Sequence edits to an 88-residue minibinder modelled on the Bacillus MutT protein

The target was the DNA mismatch repair protein MutT from Bacillus. All structures and binding effects described here were computed; none was measured in a laboratory.

Target sequence: MYPRAKAFGIVIRDNFLLVQEYSTADETYYRPLGGSIELGEKSAETVIREFKEELHTEVEIIDYLGCLENIFHADDEIAHEIIQLYTIRLLNTSLHTTEIFPIYDEQTSSYAKWIPITAFIQKEKVLYPDGIIKYIQKKKDEIL

Starting design: MTALEFFRLRLAESRRKLAPVQGSSDPELKRLARKLDFLNRFLDATIGLAERPGLSDNTLKFIENAAGRVVKKMDEVEAAIAARVAAQ

Co-folded model of the target and the binder:
Amino acid sequence: MYPRAKAFGIVIRDNFLLVQEYSTADETYYRPLGGSIELGEKSAETVIREFKEELHTEVEIIDYLGCLENIFHADDEIAHEIIQLYTIRLLNTSLHTTEIFPIYDEQTSSYAKWIPITAFIQKEKVLYPDGIIKYIQKKKDEIL
Amino acid sequence: MTALEFFRLRLAESRRKLAPVQGSSDPELKRLARKLDFLNRFLDATIGLAERPGLSDNTLKFIENAAGRVVKKMDEVEAAIAARVAAQ
């Protein structure tokens, strides 16, 4: 059993963050778009591939934000993610005014949405992984 | 015919193609049936999303494009099911 390597693309526009919405019986939570790094793939390439697959858009990598380690317990097991974070720009600009994005990847489905960053800062909505809001808020302060 | 009416007709058609194979003992038909069932459920949810009031034109376009891509995948899986059944 090894840590899972992941990469996320952070899209910030007008104080909104593009995130995937997940619902369970007990909670609704959000994560940035991205996915598992494939063997032989650089993490920036992962972000480019995932956005093309899920949102059908080319993207531009803007900045590398850093690496986030996410360790938590799920179903009496340790889950361990090593996550490379990038800010990106969507090249298909019609997506900036798209309100909801149905997404599937073979056997799962979810929705992507634009959510105000303040909703995560004020803890009105839950953004995973833990600690990612610090990276996002630092970048937001630089843009503003 | 609207795009949503077309998608509803395709969903109904696909469900009719799925029903006879859902109980199959053939491992390949079981795999294909699960894939088609998932695609049917996703299309159904996507159609429902498009029916919400107040969606922007860009949102409706994205949803309709997503539904169209699902229908293409459904066509492929349905053809594979038909070929497998014919080979029985």
């Amino acid at each position: 059993m090894y840590p899972r390597a992941k990469a996320f693309g952070i899209v910030i526009r007008d104080n909104f963050l593009l995130v995937q919405e997940y619902s369970t019986a007990d909670e609704t939570y959000y994560r940035p778009l991205g996915g598992s790094i494939e063997l032989g793939e650089k993490s920036a390439e992962t972000v480019i591939r995932e956005f093309k697959e899920e949102l059908h858009t080319e993207v531009e990598i803007i900045d590398y934000l850093g690496c986030l380690e996410n360790i938590f317990h799920a179903d009496d097991e340790i889950a361990h993610e090593i996550i490379q974070l990038y800010t990106i720009r969507l090249l298909n600009t019609s997506l900036h005014t798209t309100e909801i994005f149905p997404i599937y990847d073979e056997q799962t489905s979810s929705y992507a949405k634009w959510i105000p960053i303040t909703a995560f800062i004020q803890k009105e909505k839950v953004l995973y992984p833990d600690g990612i809001i610090k990276y996002i808020q630092k970048k937001k302060d630089e843009i503003l | 015919m609207t795009a949503l009416e077309f998608f509803r007709l395709r969903l109904a058609e696909s469900r009719r193609k799925l029903a006879p194979v859902q109980g199959s003992s053939d491992p390949e038909l079981k795999r294909l049936a699960r894939k088609l069932d998932f695609l049917n459920r996703f299309l159904d949810a996507t159609i429902g999303l498009a029916e919400r009031p107040g969606l922007s034109d860009n949102t409706l376009k994205f949803i309709e494009n997503a539904a169209g891509r699902v229908v293409k995948k459904m066509d492929e899986v349905e053809a594979a099911i038909a070929a497998r059944v014919a080979a029985q």

The modelled starting design placed helix 2, helix 3 and the loop between them against the target. Its main surface was the target loop running from T98 to S110, flanked by target L55, H56, S94, L95, T97 and Y111. In helix 2, binder F38 packed on target Y104, E106, Q107, T108 and S109, F42 on target P102, I103, Y104 and S109, and L49 on target I100, P102 and Y111. In helix 3, binder F62 filled a greasy area formed by target L55, L95, T98, F101 and P102. Polar contacts came from binder S56, N58, T59 and R69. Each candidate below was built on the best design so far and replaced it only if it ranked higher.

The first candidate combined E5A in helix 1 with F62V and R69N in helix 3. It was predicted to diminish binding severely, and the model no longer placed the binder reliably, so the starting design was kept. E5 had no steady target contact, whereas F62 had its broad hydrophobic contact and R69 hydrogen-bonded to and packed on target H56. Valine's smaller side chain may have filled the F62 site poorly, but the edits were not separated.

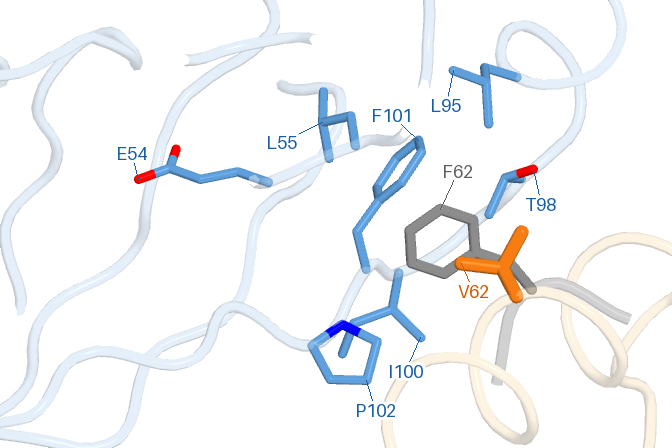
Close-up of F62V, with the old side chain gray, the new one orange and target residues including L55, L95, F101 and P102 blue. These views use one predicted model apiece and draw its polar contacts as dashes; the text counts only contacts that most of the models share.

S56Y, in the loop before helix 3, was joined with T59H at the start of that helix. The candidate ranked far lower, without a dependable pose. Previously, the S56 side chain hydrogen-bonded to the backbone of target T97 and its backbone to target E99, while the T59 side chain packed on target T98 and hydrogen-bonded to E99. Histidine is bulkier than threonine and may not have kept those close polar contacts; the share of S56Y is unknown.

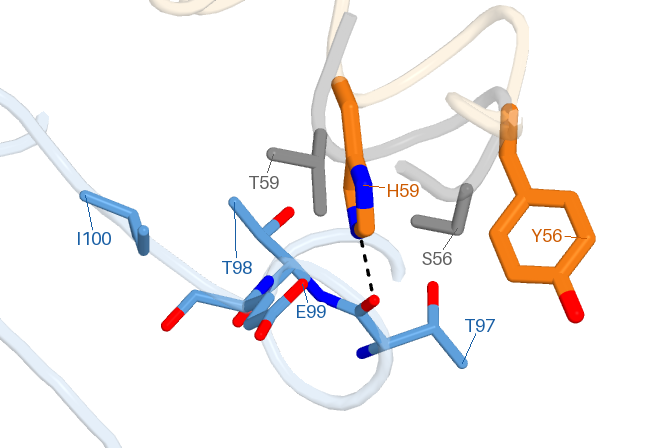
Close-up of T59H and S56Y with target T97, T98, E99 and I100.

The next candidate carried F38Y in helix 2 and T59I/A66S in helix 3. The modelled interface deteriorated greatly, and its new contacts could not be assigned. F38 had packed on target Y104, E106, Q107, T108 and S109, and A66 had only grazed target P102. Isoleucine cannot hydrogen-bond through its side chain, so T59I probably gave up the polar link to target E99; the shares of the other edits are unknown.

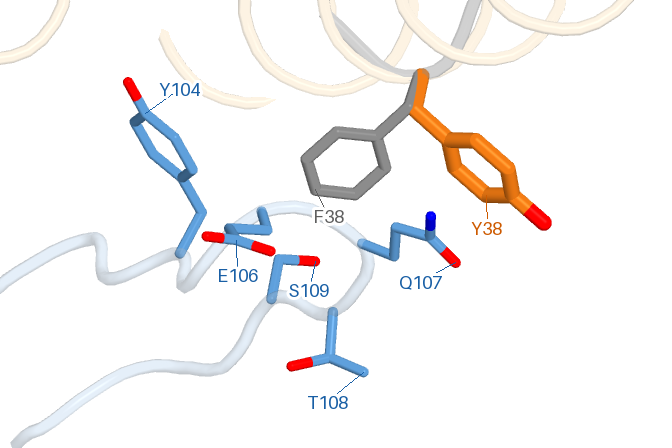
Close-up of F38Y, laid onto the earlier design's pose, with target Y104, E106, Q107, T108 and S109.

A45F in helix 2 was paired with A66Y in helix 3. This candidate was predicted to destabilize the complex, by a plain margin. F45 packed on target S109 and S110, and Y66 on target P102, where both alanines had made only slight contacts. Binder R52 also gained contacts with target I100 and Y111. Against that, L39 lost target Y104, S56 lost its hydrogen bond to the T97 backbone and F62 lost target L55. Those losses may have outweighed the added aromatic packing.

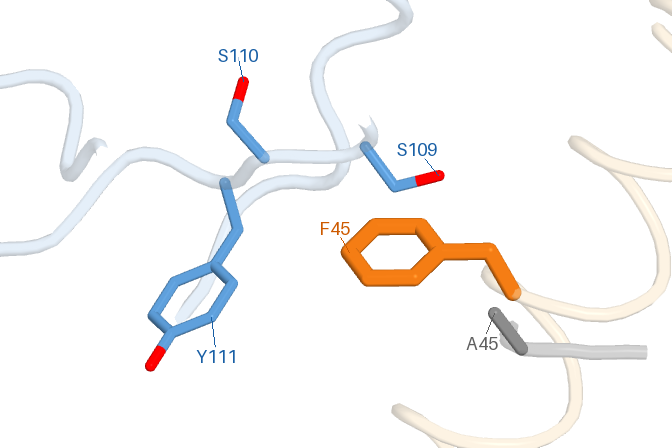
Close-up of A45F with target S109, S110 and Y111.

L49A in helix 2 and N58A in helix 3 were then tried together. Binding was predicted to be diminished by a large margin, with no trustworthy placement. L49 had packed on target I100, P102 and Y111; the N58 side chain had hydrogen-bonded to the backbone of target S94 and to T97. Alanine offers little hydrophobic surface at the one site and no side-chain hydrogen bond at the other, a likely double loss.

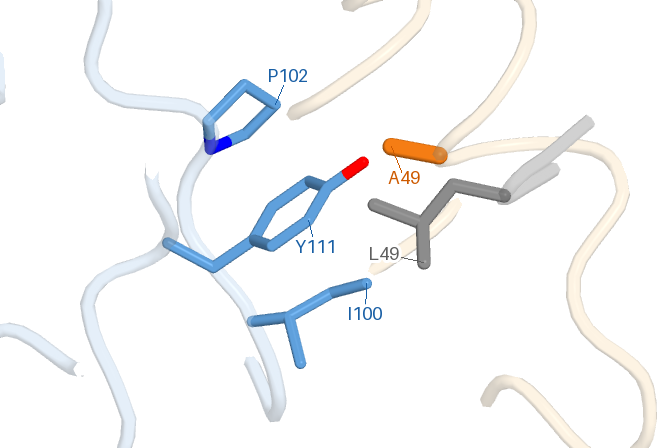
Close-up of L49A with target I100, P102 and Y111.

Another candidate joined T46N in helix 2 to T59D in helix 3. It ranked far lower, again with the binding pose unresolved. T46 had made only slight contact with target P102, while T59 sat against target E99. Aspartate would bring a negative charge beside that acidic residue, so repulsion is a plausible cause.

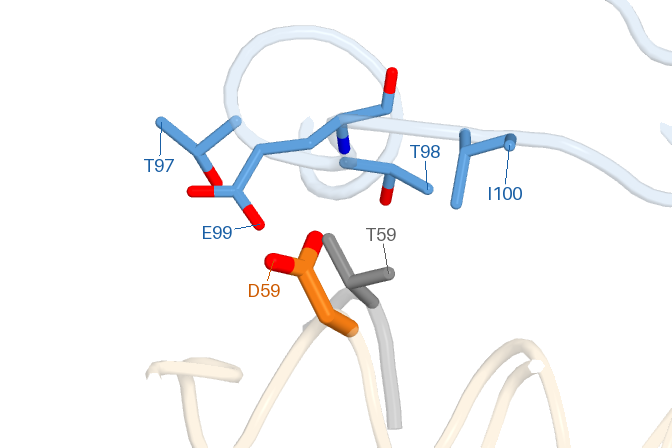
Close-up of T59D, laid onto the earlier design's pose, with target T97, T98, E99 and I100.

L49F in helix 2 was combined with K73I, farther along helix 3. The modelled interface deteriorated, though less drastically than with L49A/N58A. F49 kept target I100 and Y111 but lost P102, which binder T46 and A66 now packed on instead. I73 packed on target Y104, and S56 gained a side-chain hydrogen bond to target E99. The contacts do not clearly explain the lower rank.

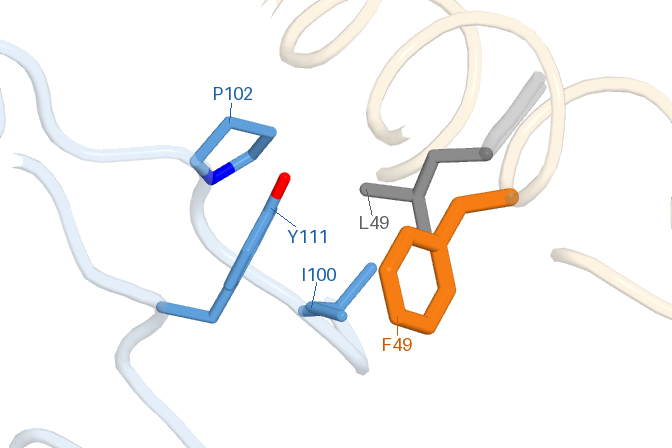
Close-up of L49F with target I100, P102 and Y111.

F38A in helix 2 and F62N in helix 3 came next. The pair was predicted to destabilize the complex strongly. A38 kept only slight contact with target Y104 and E106, and N62 packed on target T98 alone, losing L55, L95, F101 and P102. Polar asparagine is a poor match for that hydrophobic surface, which may account for much of the loss. A new side-chain hydrogen bond from S56 to target E99 did not compensate.

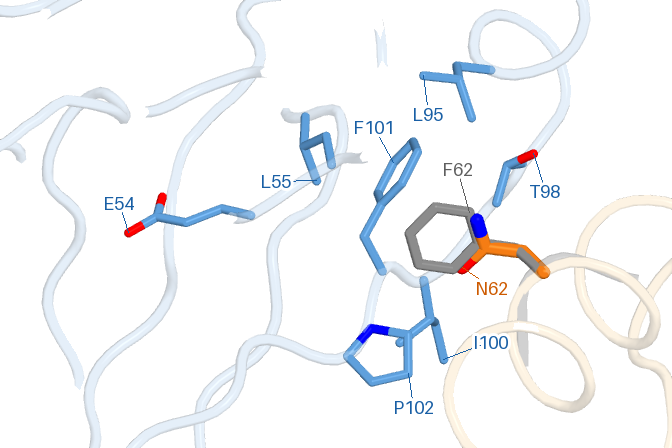
Close-up of F62N with target L55, L95, T98, F101 and P102.

The following candidate made three edits: F42Y in helix 2, and N58H and R69F in helix 3. It ranked far lower and had no reliable pose. F42 had packed on target P102, I103, Y104 and S109, N58 had bonded to target S94 and T97, and R69 had contacted target H56. Phenylalanine lacks the charged, hydrogen-bonding group of R69, so that polar contact was probably lost; the effects of F42Y and N58H cannot be separated.

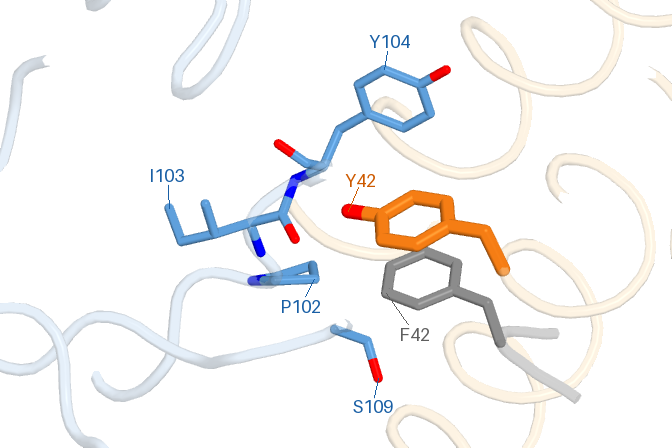
Close-up of F42Y with target P102, I103, Y104 and S109.

F38A/F42N/A45F altered three positions in helix 2. The candidate was predicted to boost binding and became the best design so far. A38 no longer held a steady contact. N42 packed on target Y104 and hydrogen-bonded to target S109, while F45 packed on target S109, S110 and Y111. T46 gained a hydrogen bond to target Y104, and R52 gained contacts with target I100 and Y111. Some earlier contacts by L39, S56 and F62 were lost. The new polar and aromatic contacts may have repaid the loss of two phenylalanines, but no single edit can be credited.

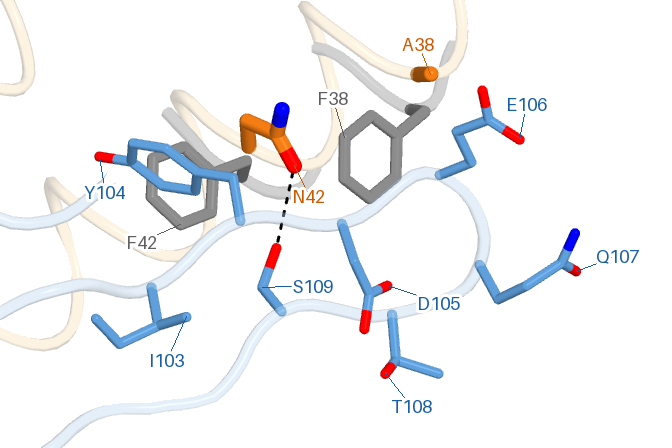
Close-up of F42N and F38A with target Y104, D105, E106, Q107, T108 and S109.

To this design were added R8Q in helix 1 and S56K in the loop. The modelled interface improved again, and the edits were carried forward. Residue 8 had no steady target contact before or after. K56 kept the backbone hydrogen bond to target E99 and also packed on that residue, while F62 regained target L55. Lysine's longer side chain may have helped through this added packing, although R8Q was not tested apart.

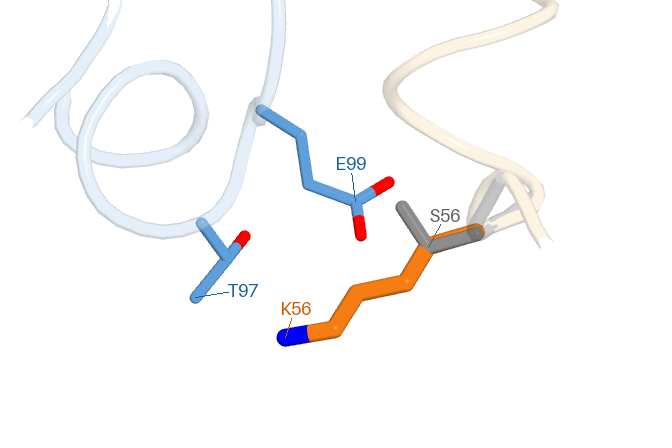
Close-up of S56K with target T97 and E99.

K56R in the loop and T59V in helix 3 were tried together. The result was a predicted large loss of binding and no dependable placement. Arginine retained the positive charge at position 56, but valine could not reproduce the side-chain hydrogen bonds of T59 to target E99 and its backbone. That lost polarity is a reasonable suspect, not an isolated cause.

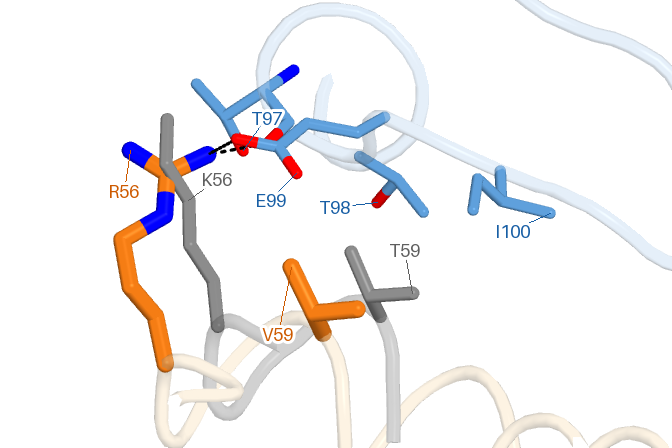
Close-up of T59V and K56R with target T97, T98, E99 and I100.

L55E in the loop and I63K in helix 3 formed the next candidate, which ranked far lower and lost its confident pose. L55 had only brushed target E99 and I100, whereas I63 packed on target P102. Swapping a hydrophobic side chain for a charged one at position 63 probably cost packing there, though the share of L55E is unknown.

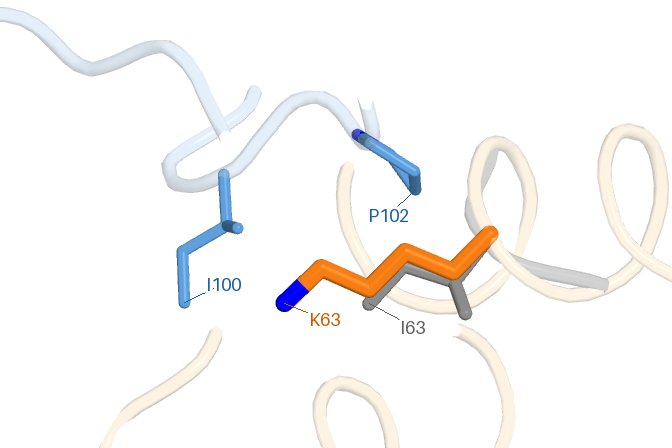
Close-up of I63K, laid onto the earlier design's pose, with target I100 and P102.

K56L was paired with R69D in helix 3. The candidate was predicted to diminish binding, plainly but not drastically. L56 preserved both the backbone hydrogen bond to target E99 and the packing there. D69 retained only slight contact with target H56, though F62 moved into contact with that histidine, and N58 lost a hydrogen bond to target T98. The shorter aspartate's weaker hold on H56 may have mattered, but the edits were not separated.

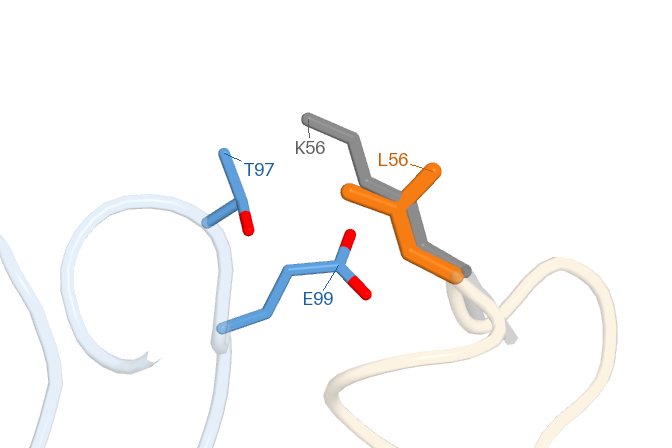
Close-up of K56L with target T97 and E99.

R41L and F45E in helix 2 were combined with K56R. The modelled interface deteriorated greatly, and no new contacts could be read with confidence. R41 had only slight contact with target S109 at this stage, but F45 packed on target S109, S110 and Y111. Replacing that aromatic ring with a charged side chain probably cost packing, while the other edits leave the cause uncertain.

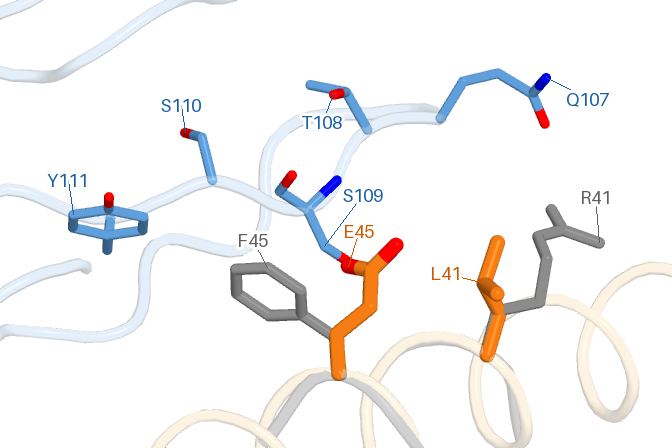
Close-up of F45E and R41L, laid onto the earlier design's pose, with target Q107, T108, S109, S110 and Y111.

T46S in helix 2 and A66Y in helix 3 were introduced together. This candidate ranked higher and became the best design so far. S46 gave up the hydrogen bond to target Y104, but Y66 packed on target P102, I103 and Y104. L39 regained target Y104, A38 packed on E106, and R41 gained a hydrogen bond to the backbone of target D105. N42 lost its bond to S109, and V70 its packing on Y104. Tyrosine's larger aromatic surface may explain the gain, although A66Y had ranked lower beside A45F in the earlier background.

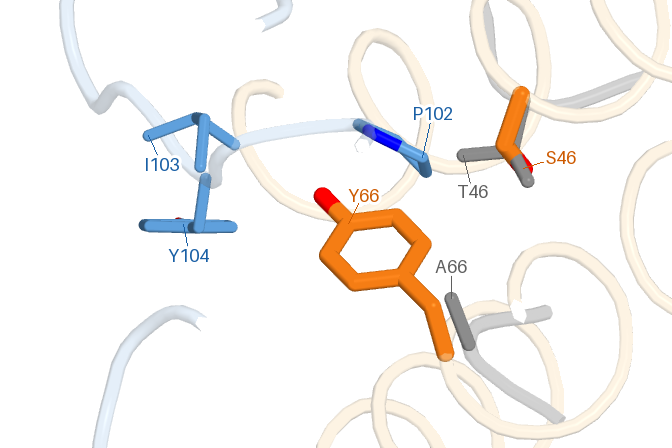
Close-up of A66Y and T46S with target P102, I103 and Y104.

R41M in helix 2 was joined with N58S in helix 3. The pair was predicted to destabilize the complex severely. R41 had hydrogen-bonded to the backbone of target D105, E106 and T108 and packed on Q107 and T108; M41 made no steady contact. S58 kept a hydrogen bond to target T97 and exchanged the S94 backbone for that of T97. Methionine cannot replace arginine's charge or hydrogen bonds, a probable reason for much of the loss.

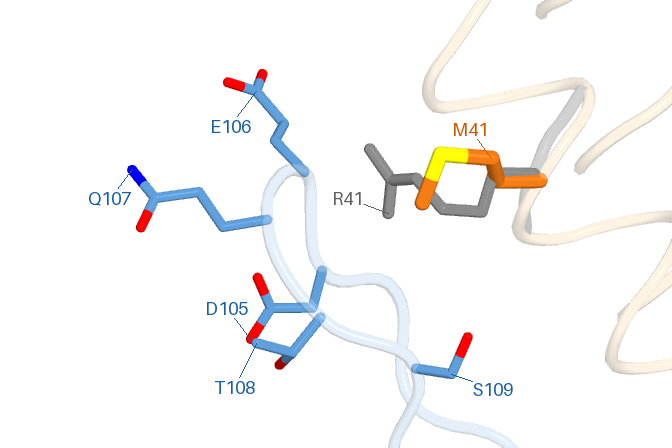
Close-up of R41M with target D105, E106, Q107, T108 and S109.

K56S in the loop was combined with Y66F in helix 3. Predicted binding was essentially unchanged, so the best design so far was retained. S56 kept the backbone hydrogen bond to target E99, and its side chain bonded to E99 and the T97 backbone. F66 held the same packing on target P102, I103 and Y104, suggesting that the aromatic ring matters more than the hydroxyl. N58 lost its bond to the S94 backbone.

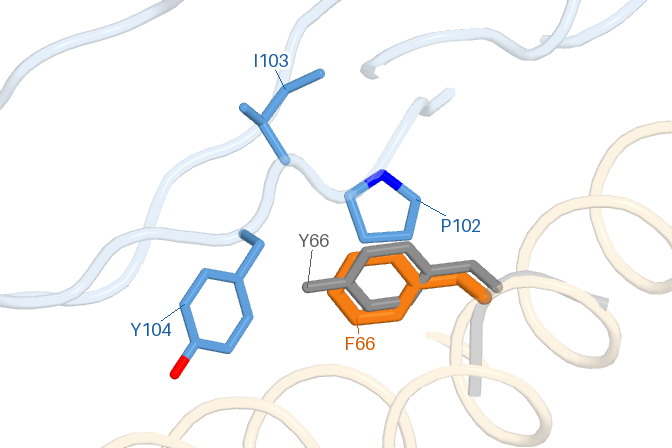
Close-up of Y66F with target P102, I103 and Y104.

The overall best was therefore the T46S/A66Y candidate, which also carried F38A, F42N, A45F, R8Q and S56K. It was predicted to bind far better than the starting design.

Final design: MTALEFFQLRLAESRRKLAPVQGSSDPELKRLARKLDALNRNLDFSIGLAERPGLKDNTLKFIENYAGRVVKKMDEVEAAIAARVAAQ

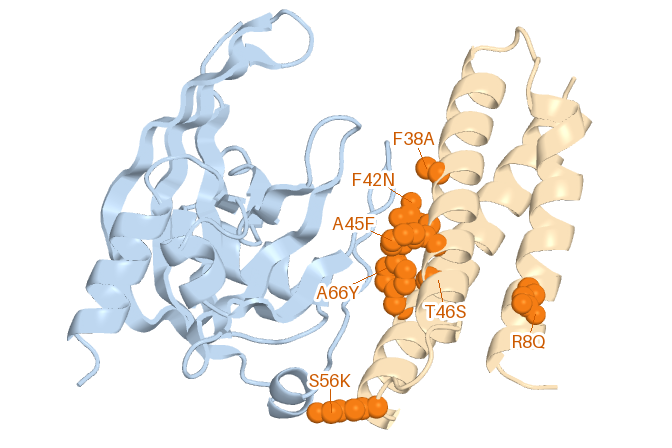
The whole final complex, with the target pale blue, the binder pale orange and the side chains that differ from the start shown as orange spheres.

For this target, the predictions favor a hydrophobic core framed by specific polar contacts. Binder F62 should stay large and hydrophobic against target L55, L95, F101 and P102; valine and asparagine both came with large losses. Leucine is favored at position 49, and an aromatic at 66 once the helix 2 edits are in place. F45 suits target S109, S110 and Y111 in the final background, and I63 provides packing on target P102.

Around that core, R41 is favored for reaching the backbone of target D105, E106 and T108, N58 for target S94 and T97, and T59 for target E99. Every replacement tried at these three positions accompanied a large predicted loss, though always alongside other edits. R69 beside target H56 follows the same pattern, with a smaller loss for aspartate. At position 56, lysine and serine both appear suitable, while the arginine, leucine and tyrosine candidates fell for reasons that remain confounded. At position 42, asparagine is favored over phenylalanine only as part of a combined change. What the predictions advise against is polar or charged side chains in the hydrophobic core, negative charge near target E99, and loss of the polar groups that hold the target loop.